Researcher: The target is a HotDog ACOT-type domain-containing protein from Planctomycetaceae.

Target sequence: MGGACRPVPGCAPRSRSVRSAERDCAPQRKCGGLVSDTQPADRYLAIKVVMMPRDTNPHGTIFGGVILSYTDQAGAVGAHHEIRRAGWPHQTLVSVAMKSVEFHRPVFVGDTVSFWTRLVHVGRSSITMHVDVEADRYGEITHLTEAEVTYVAVDLSDGQRRTVPIRGSADPRPPATADTVTHP

Starting minibinder: GSKYAKYYEALASMFSKLSKLISLYGFTFKEIKEIMKEVAEDFIEMMEEEYEEDGGEDEEEYEEMVEVMEKFRDGDFKTLEEKKEKYQEFLEKQ

The predicted pose of the binder on its target:
Amino acid sequence: MGGACRPVPGCAPRSRSVRSAERDCAPQRKCGGLVSDTQPADRYLAIKVVMMPRDTNPHGTIFGGVILSYTDQAGAVGAHHEIRRAGWPHQTLVSVAMKSVEFHRPVFVGDTVSFWTRLVHVGRSSITMHVDVEADRYGEITHLTEAEVTYVAVDLSDGQRRTVPIRGSADPRPPATADTVTHP
Amino acid sequence: GSKYAKYYEALASMFSKLSKLISLYGFTFKEIKEIMKEVAEDFIEMMEEEYEEDGGEDEEEYEEMVEVMEKFRDGDFKTLEEKKEKYQEFLEKQ
């Protein structure tokens, strides 16, 4: 889930229907350029973590690189979530590019940091995720940074690492023998 | 900054990440070139969509960035190195 939703799940008819028009009666919407900037309903909490002392610089703030490493991981978690929701086959993803905004606020030990993701774009073998990073500091929520991270689907079998389509190479619709349905 | 400046940042990060794929995960140069081609093609598509959505705004910057991506796609990395100076100038203006 969004809910195991439908258990029957997956993505299709009823509610989910079809793809284009509103198939997404749940709070989530289609991605790929259709994201509304006024509603966070289509974002997914990929990682939530407490900042630990081992990650600090000499001045007691968390190294920006630690946050960026979590951002990279969160984007991958979010990408797998979107691939699964879309009903596409499971993919092995490697991080290949990141675009980020500078941190304007420090992060401290004890902050709880949340990494929210949403889908930006799906290419043939790549998927780009937006990651919003927030800190909860004694109940106050602060936006720390945001990034876009691009991953490529690869096949690691056979000794060569080849790119593969994000959507799979076969018919994108799974067989009707399973009660799994594609996206919302 | 420019809406296309984010793609210079993406390319810069890609060199670092590709190096890690080779050193830590054993990717060959052939495998890396295939990844670079796929990513560049996707970035070109994204830039075209953004350009058309904006009604053709910033045409000169758009055309310049597409040229960089096409050369990157085709394995010509000199263009990226030459454009890193422009990226650094962009950062200094921020």

All structures and outcomes here are computed predictions, with no experimental confirmation.

Are the binder mutations A10L, E34Q and E38D together a help, a hindrance or neither?

Modeller: A predicted help, so this variant becomes the template. Binder A10, on the first helix, touches only target K99, while the larger leucine also reaches A97 and M98 on that strand. On the second helix, D38 gives up glutamate's salt bridge to target R124 but hydrogen-bonds to target T163, and both Q34 and D38 bond to the backbone of target A176. No single mutation can take the credit.

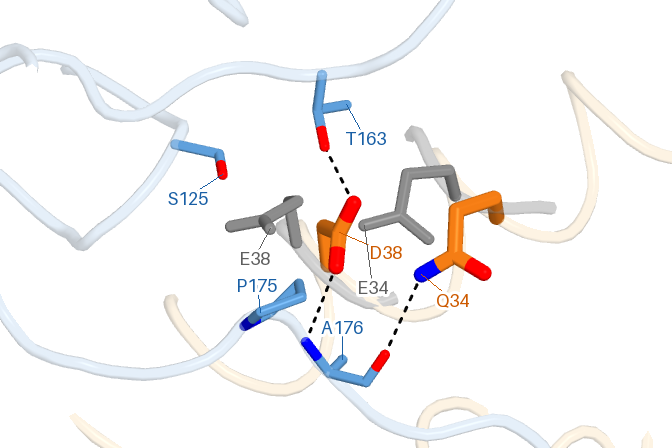
E38D and E34Q near target S125, T163 and A176, with old side chains gray, new ones orange and target residues blue. In every panel, a dashed line is a polar contact in that particular model; the discussion ignores those that don't recur across predictions.

Researcher: Would the binder bind better or worse after D38L?

Modeller: Neither, it is predicted to be similar, so the template stays. Leucine still rests against target T163 but loses aspartate's hydrogen bonds, suggesting that they are dispensable.

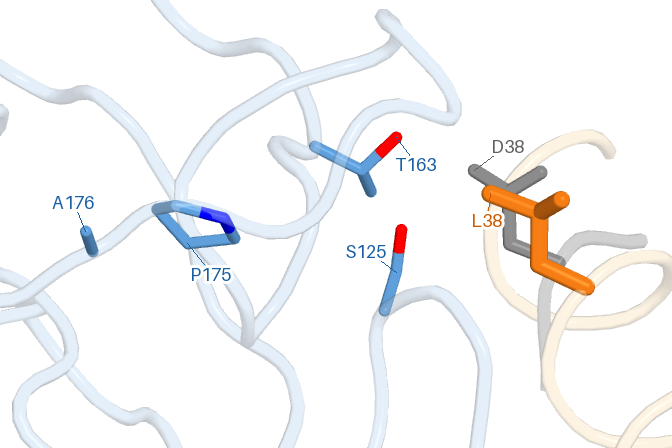
D38L beside target S125, T163 and A176.

Researcher: Is the variant with D38E, F43M and G75V a gain or a loss?

Modeller: Seemingly a wash in the prediction. Binder E38 finds a hydrogen bond to target S125, methionine loosens phenylalanine's contact with target T150, and loop position 75 hardly meets the target either way. The effects may be small or may cancel.

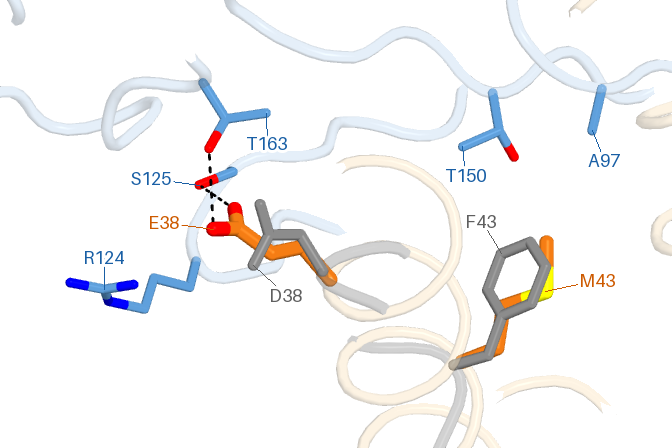
D38E and F43M near target S125, T150 and T163.

Researcher: What is your verdict on M14A, K17L and K37R?

Modeller: A large predicted hindrance. Binder K17 forms a salt bridge with target D72 and a hydrogen bond with target S95, whereas leucine keeps only the packing. Alanine at 14 gives up most contact with target V96 and A97, and arginine at 37 loses lysine's salt bridge to target D179. Any of these losses could contribute.

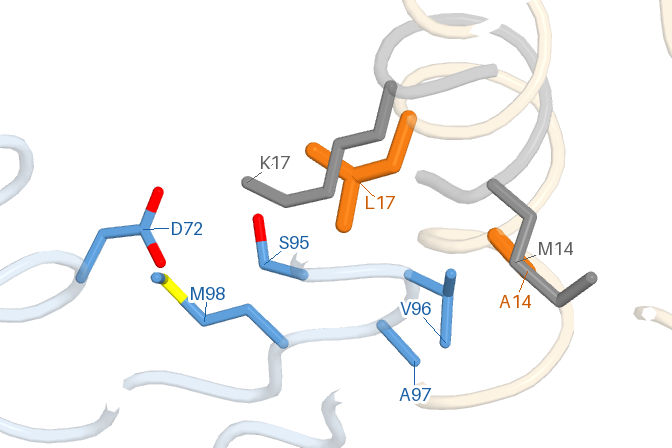
K17L and M14A opposite target D72, S95, V96 and A97.

Researcher: Would the binder bind better or worse with E9N, L10W and E31Q?

Modeller: Far worse, as modelled. Binder N9 still touches target K99, and binder W10 extends to target T128 and E148, but binder Q31 loses the salt bridge to target R161. The missing charge or tryptophan's bulk may outweigh the added contacts.

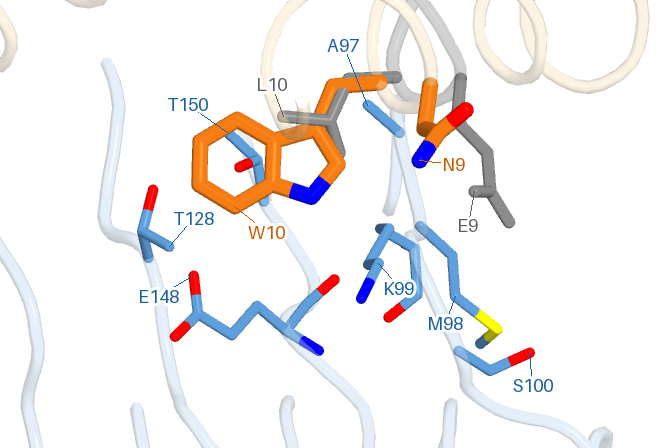
L10W and E9N near target K99, T128 and E148.

Researcher: Do E9M, L21V and E31L amount to a gain or a loss?

Modeller: A predicted loss. Binder M9 keeps the contact with target K99, but the shorter valine at 21 no longer reaches target V94. Leucine at 31 lies against target R161 without pairing with its charge. Either of these last two changes could be responsible.

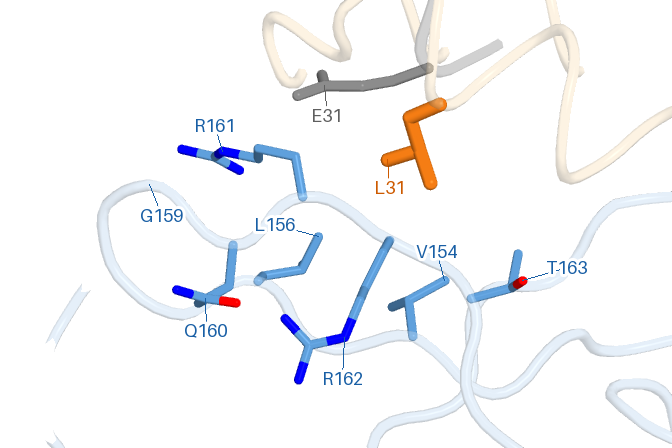
E31L beside target Q160, R161 and R162.

Researcher: Does F27N help, hinder or do neither?

Modeller: It is predicted to hinder greatly. Binder F27, in the loop between the first two helices, lies against target L156 and R161. Small, polar asparagine touches only R161, so the position probably needs the broad surface of a ring.

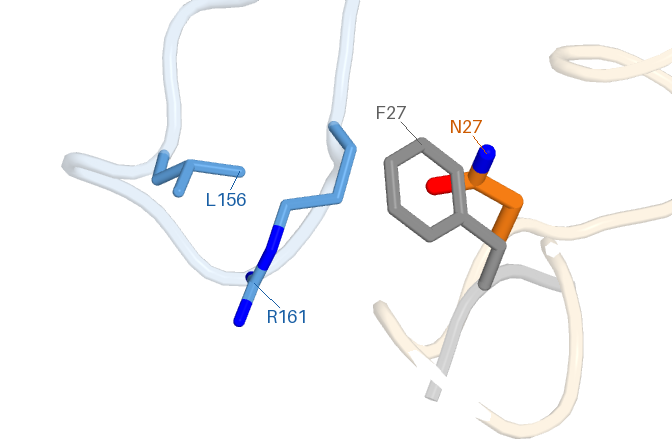
F27N beside target L156 and R161.

Researcher: Better or worse after D42K?

Modeller: Far worse, by prediction. Binder D42 hydrogen-bonds to the backbone of target R124, S125 and S126, and to the S126 side chain. A carboxylate suits backbone NH groups, whose hydrogen bonds lysine cannot accept. That is the likely cause, though the variant cannot be placed reliably on the target.

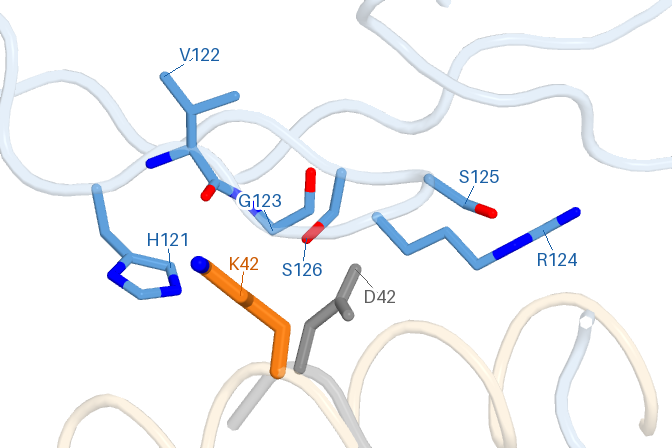
D42K overlaid on the template's pose, near target R124, S125 and S126.

Researcher: Is A5E a gain or a loss?

Modeller: Neither, as computed. Neither side chain makes lasting contact with the target, which probably explains the indifference.

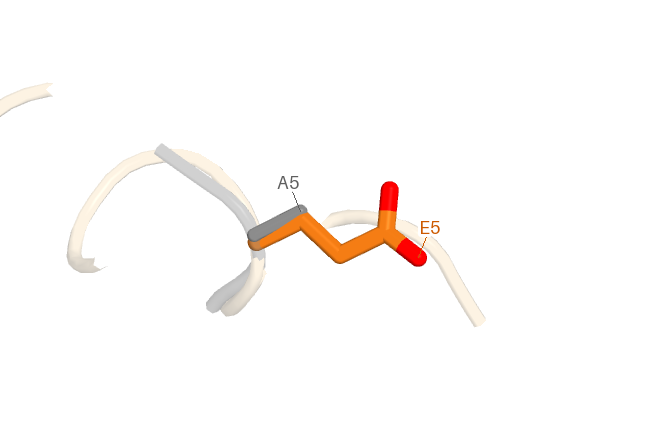
A5E, with no target residue close enough to draw.

Researcher: And your verdict on D74E?

Modeller: No real predicted help or hindrance. Binder D74 touches target V181 and glutamate does not, so that loop contact seems to matter little.

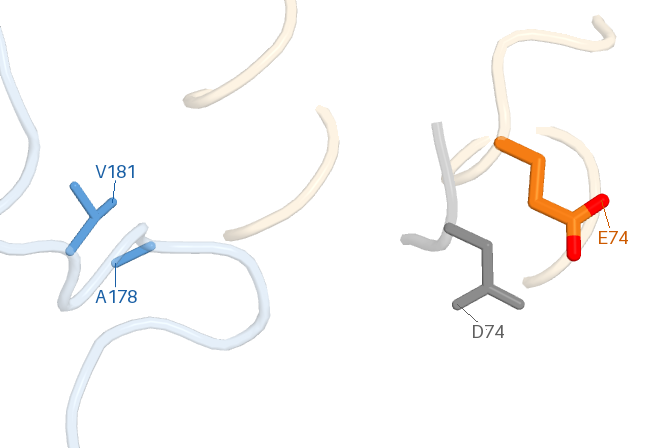
D74E with target A178 and V181.

Researcher: Would the binder bind better or worse after E31M, E45K and D74N?

Modeller: Worse, the prediction suggests. Binder M31 packs against target V154, R161 and R162 but forfeits the salt bridge to R161. Reversing the charge at 45 removes the bridge to target R173, and binder N74 leaves target V181. Lost charge pairing is a plausible cause.

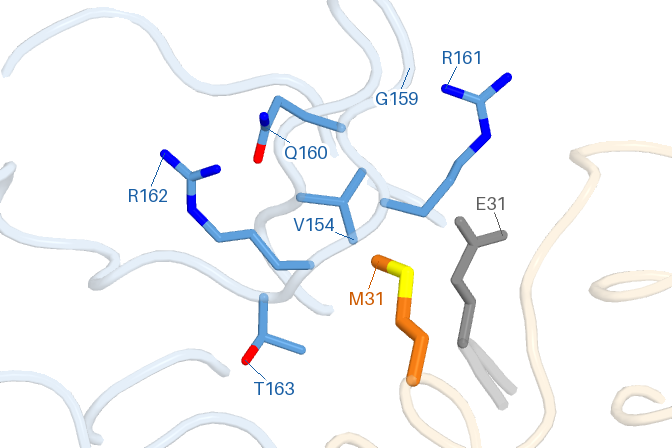
E31M near target V154, R161 and R162.

Researcher: Is the K17R variant a gain or a loss?

Modeller: A predicted wash, so lysine stays. Arginine preserves the salt bridge to target D72 and the hydrogen bond to target S95. Its extra contact with target M98 brings no evident benefit, and either long, positive side chain seems to serve.

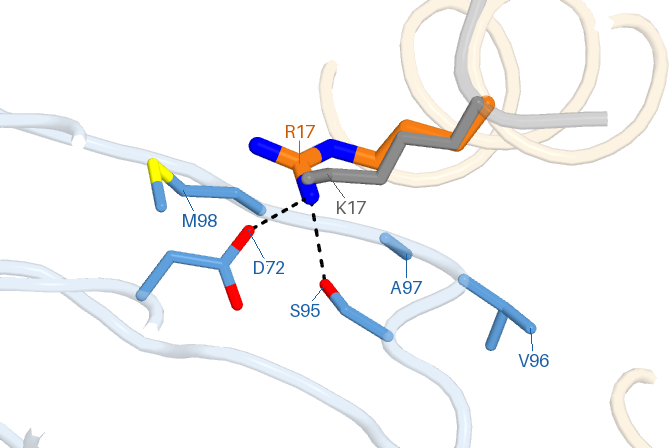
K17R with target D72, S95 and M98.

Researcher: Is F27Y a help, a hindrance or neither?

Modeller: A predicted help, and it joins the template. Tyrosine keeps a ring against target R161, and the backbone of binder G26 gains a hydrogen bond to that arginine. That bond also appears with D38L and K17R without benefit, so the contacts do not fully explain the gain. Tyrosine, like asparagine, loses target L156, suggesting that the ring matters more than that contact.

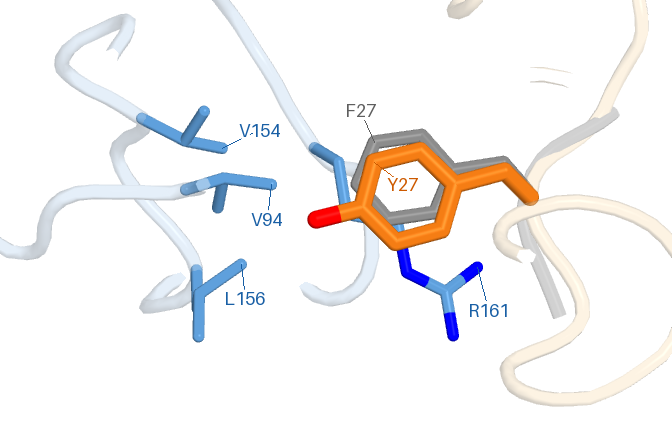
F27Y near target V94, L156 and R161.

Researcher: Would the binder bind better or worse with E49P?

Modeller: Far worse, according to the prediction. Binder E49's hydrogen bond to target H121 disappears. Proline also lacks the backbone NH a helix relies on, so it may distort the second helix.

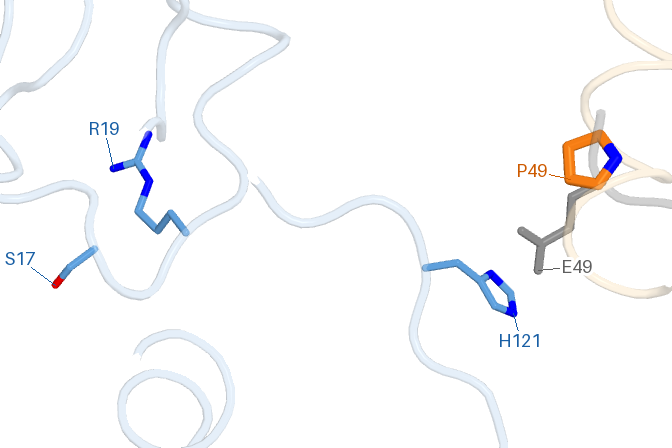
E49P with target S17, R19 and H121.

Researcher: Are Y25V, I35L and D42E a gain or a loss?

Modeller: A large predicted loss, with a placement too uncertain to read new contacts from. In the template, binder Y25's backbone bonds to target R161, binder I35 sits against target V152 and T163, and binder D42 grips the target's R124 loop. Glutamate may be too long there, but the other mutations could share the blame.

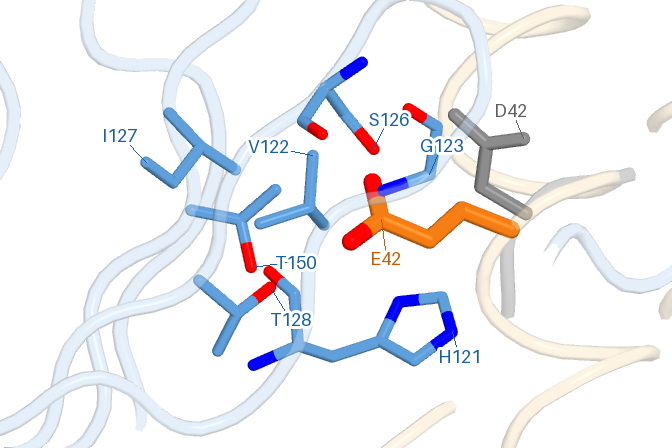
D42E overlaid on the template's pose, near target G123, S126 and T128.

Researcher: What is the verdict on E31D?

Modeller: A predicted hindrance. Aspartate keeps the charge and still touches target R161, but loses both the salt bridge and the hydrogen bond to its backbone. It is apparently too short.

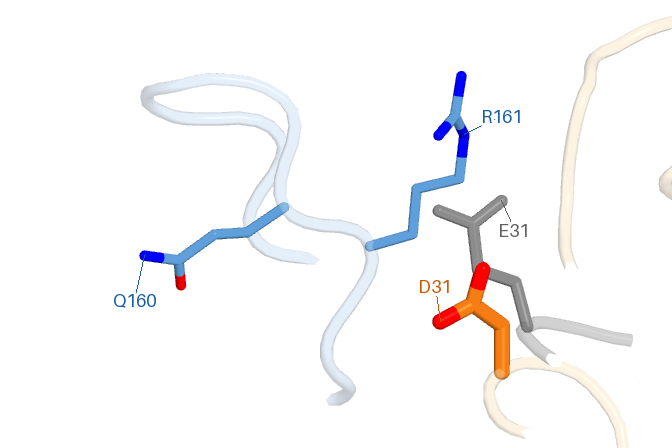
E31D beside target Q160 and R161.

Researcher: Which design comes out best overall?

Modeller: The template carrying A10L, F27Y, E34Q and E38D, which is predicted to bind far better than the start.

Its sequence: GSKYAKYYELLASMFSKLSKLISLYGYTFKEIKQIMKDVAEDFIEMMEEEYEEDGGEDEEEYEEMVEVMEKFRDGDFKTLEEKKEKYQEFLEKQ

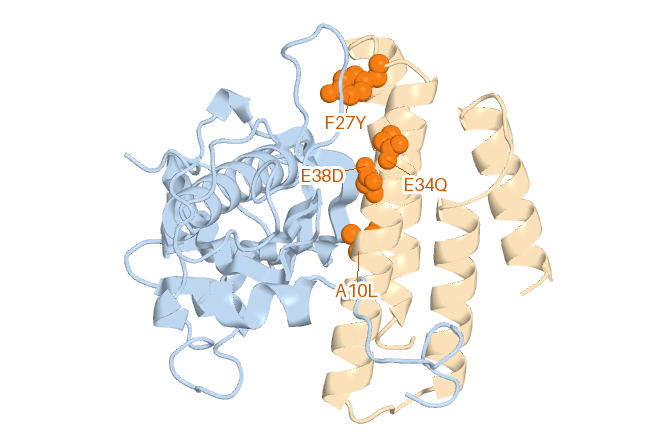
The final complex, with the target pale blue, the binder pale orange and side chains that differ from the start as orange spheres.

Researcher: What does this target want from a binder?

Modeller: The predictions favor two helices laid against the target's strands, with precisely placed charges. These are aspartate at binder 42 for target R124 to S126, glutamate at binder 31 to reach target R161, and probably lysine or arginine at binder 17 for target D72. They also favor an aromatic ring at binder 27, preferably tyrosine. Hydrophobic binder residues L10, M14, L21 and I35 cover the strands, though their individual contributions are not isolated.

Binder positions 5, 38 and 74 tolerate the single mutations tried. The predictions argue against reversing the charge at 42, shortening the side chain at 31, a small polar residue at 27 and proline at 49. Less certainly, they also disfavor removing the charge at 17 or 31.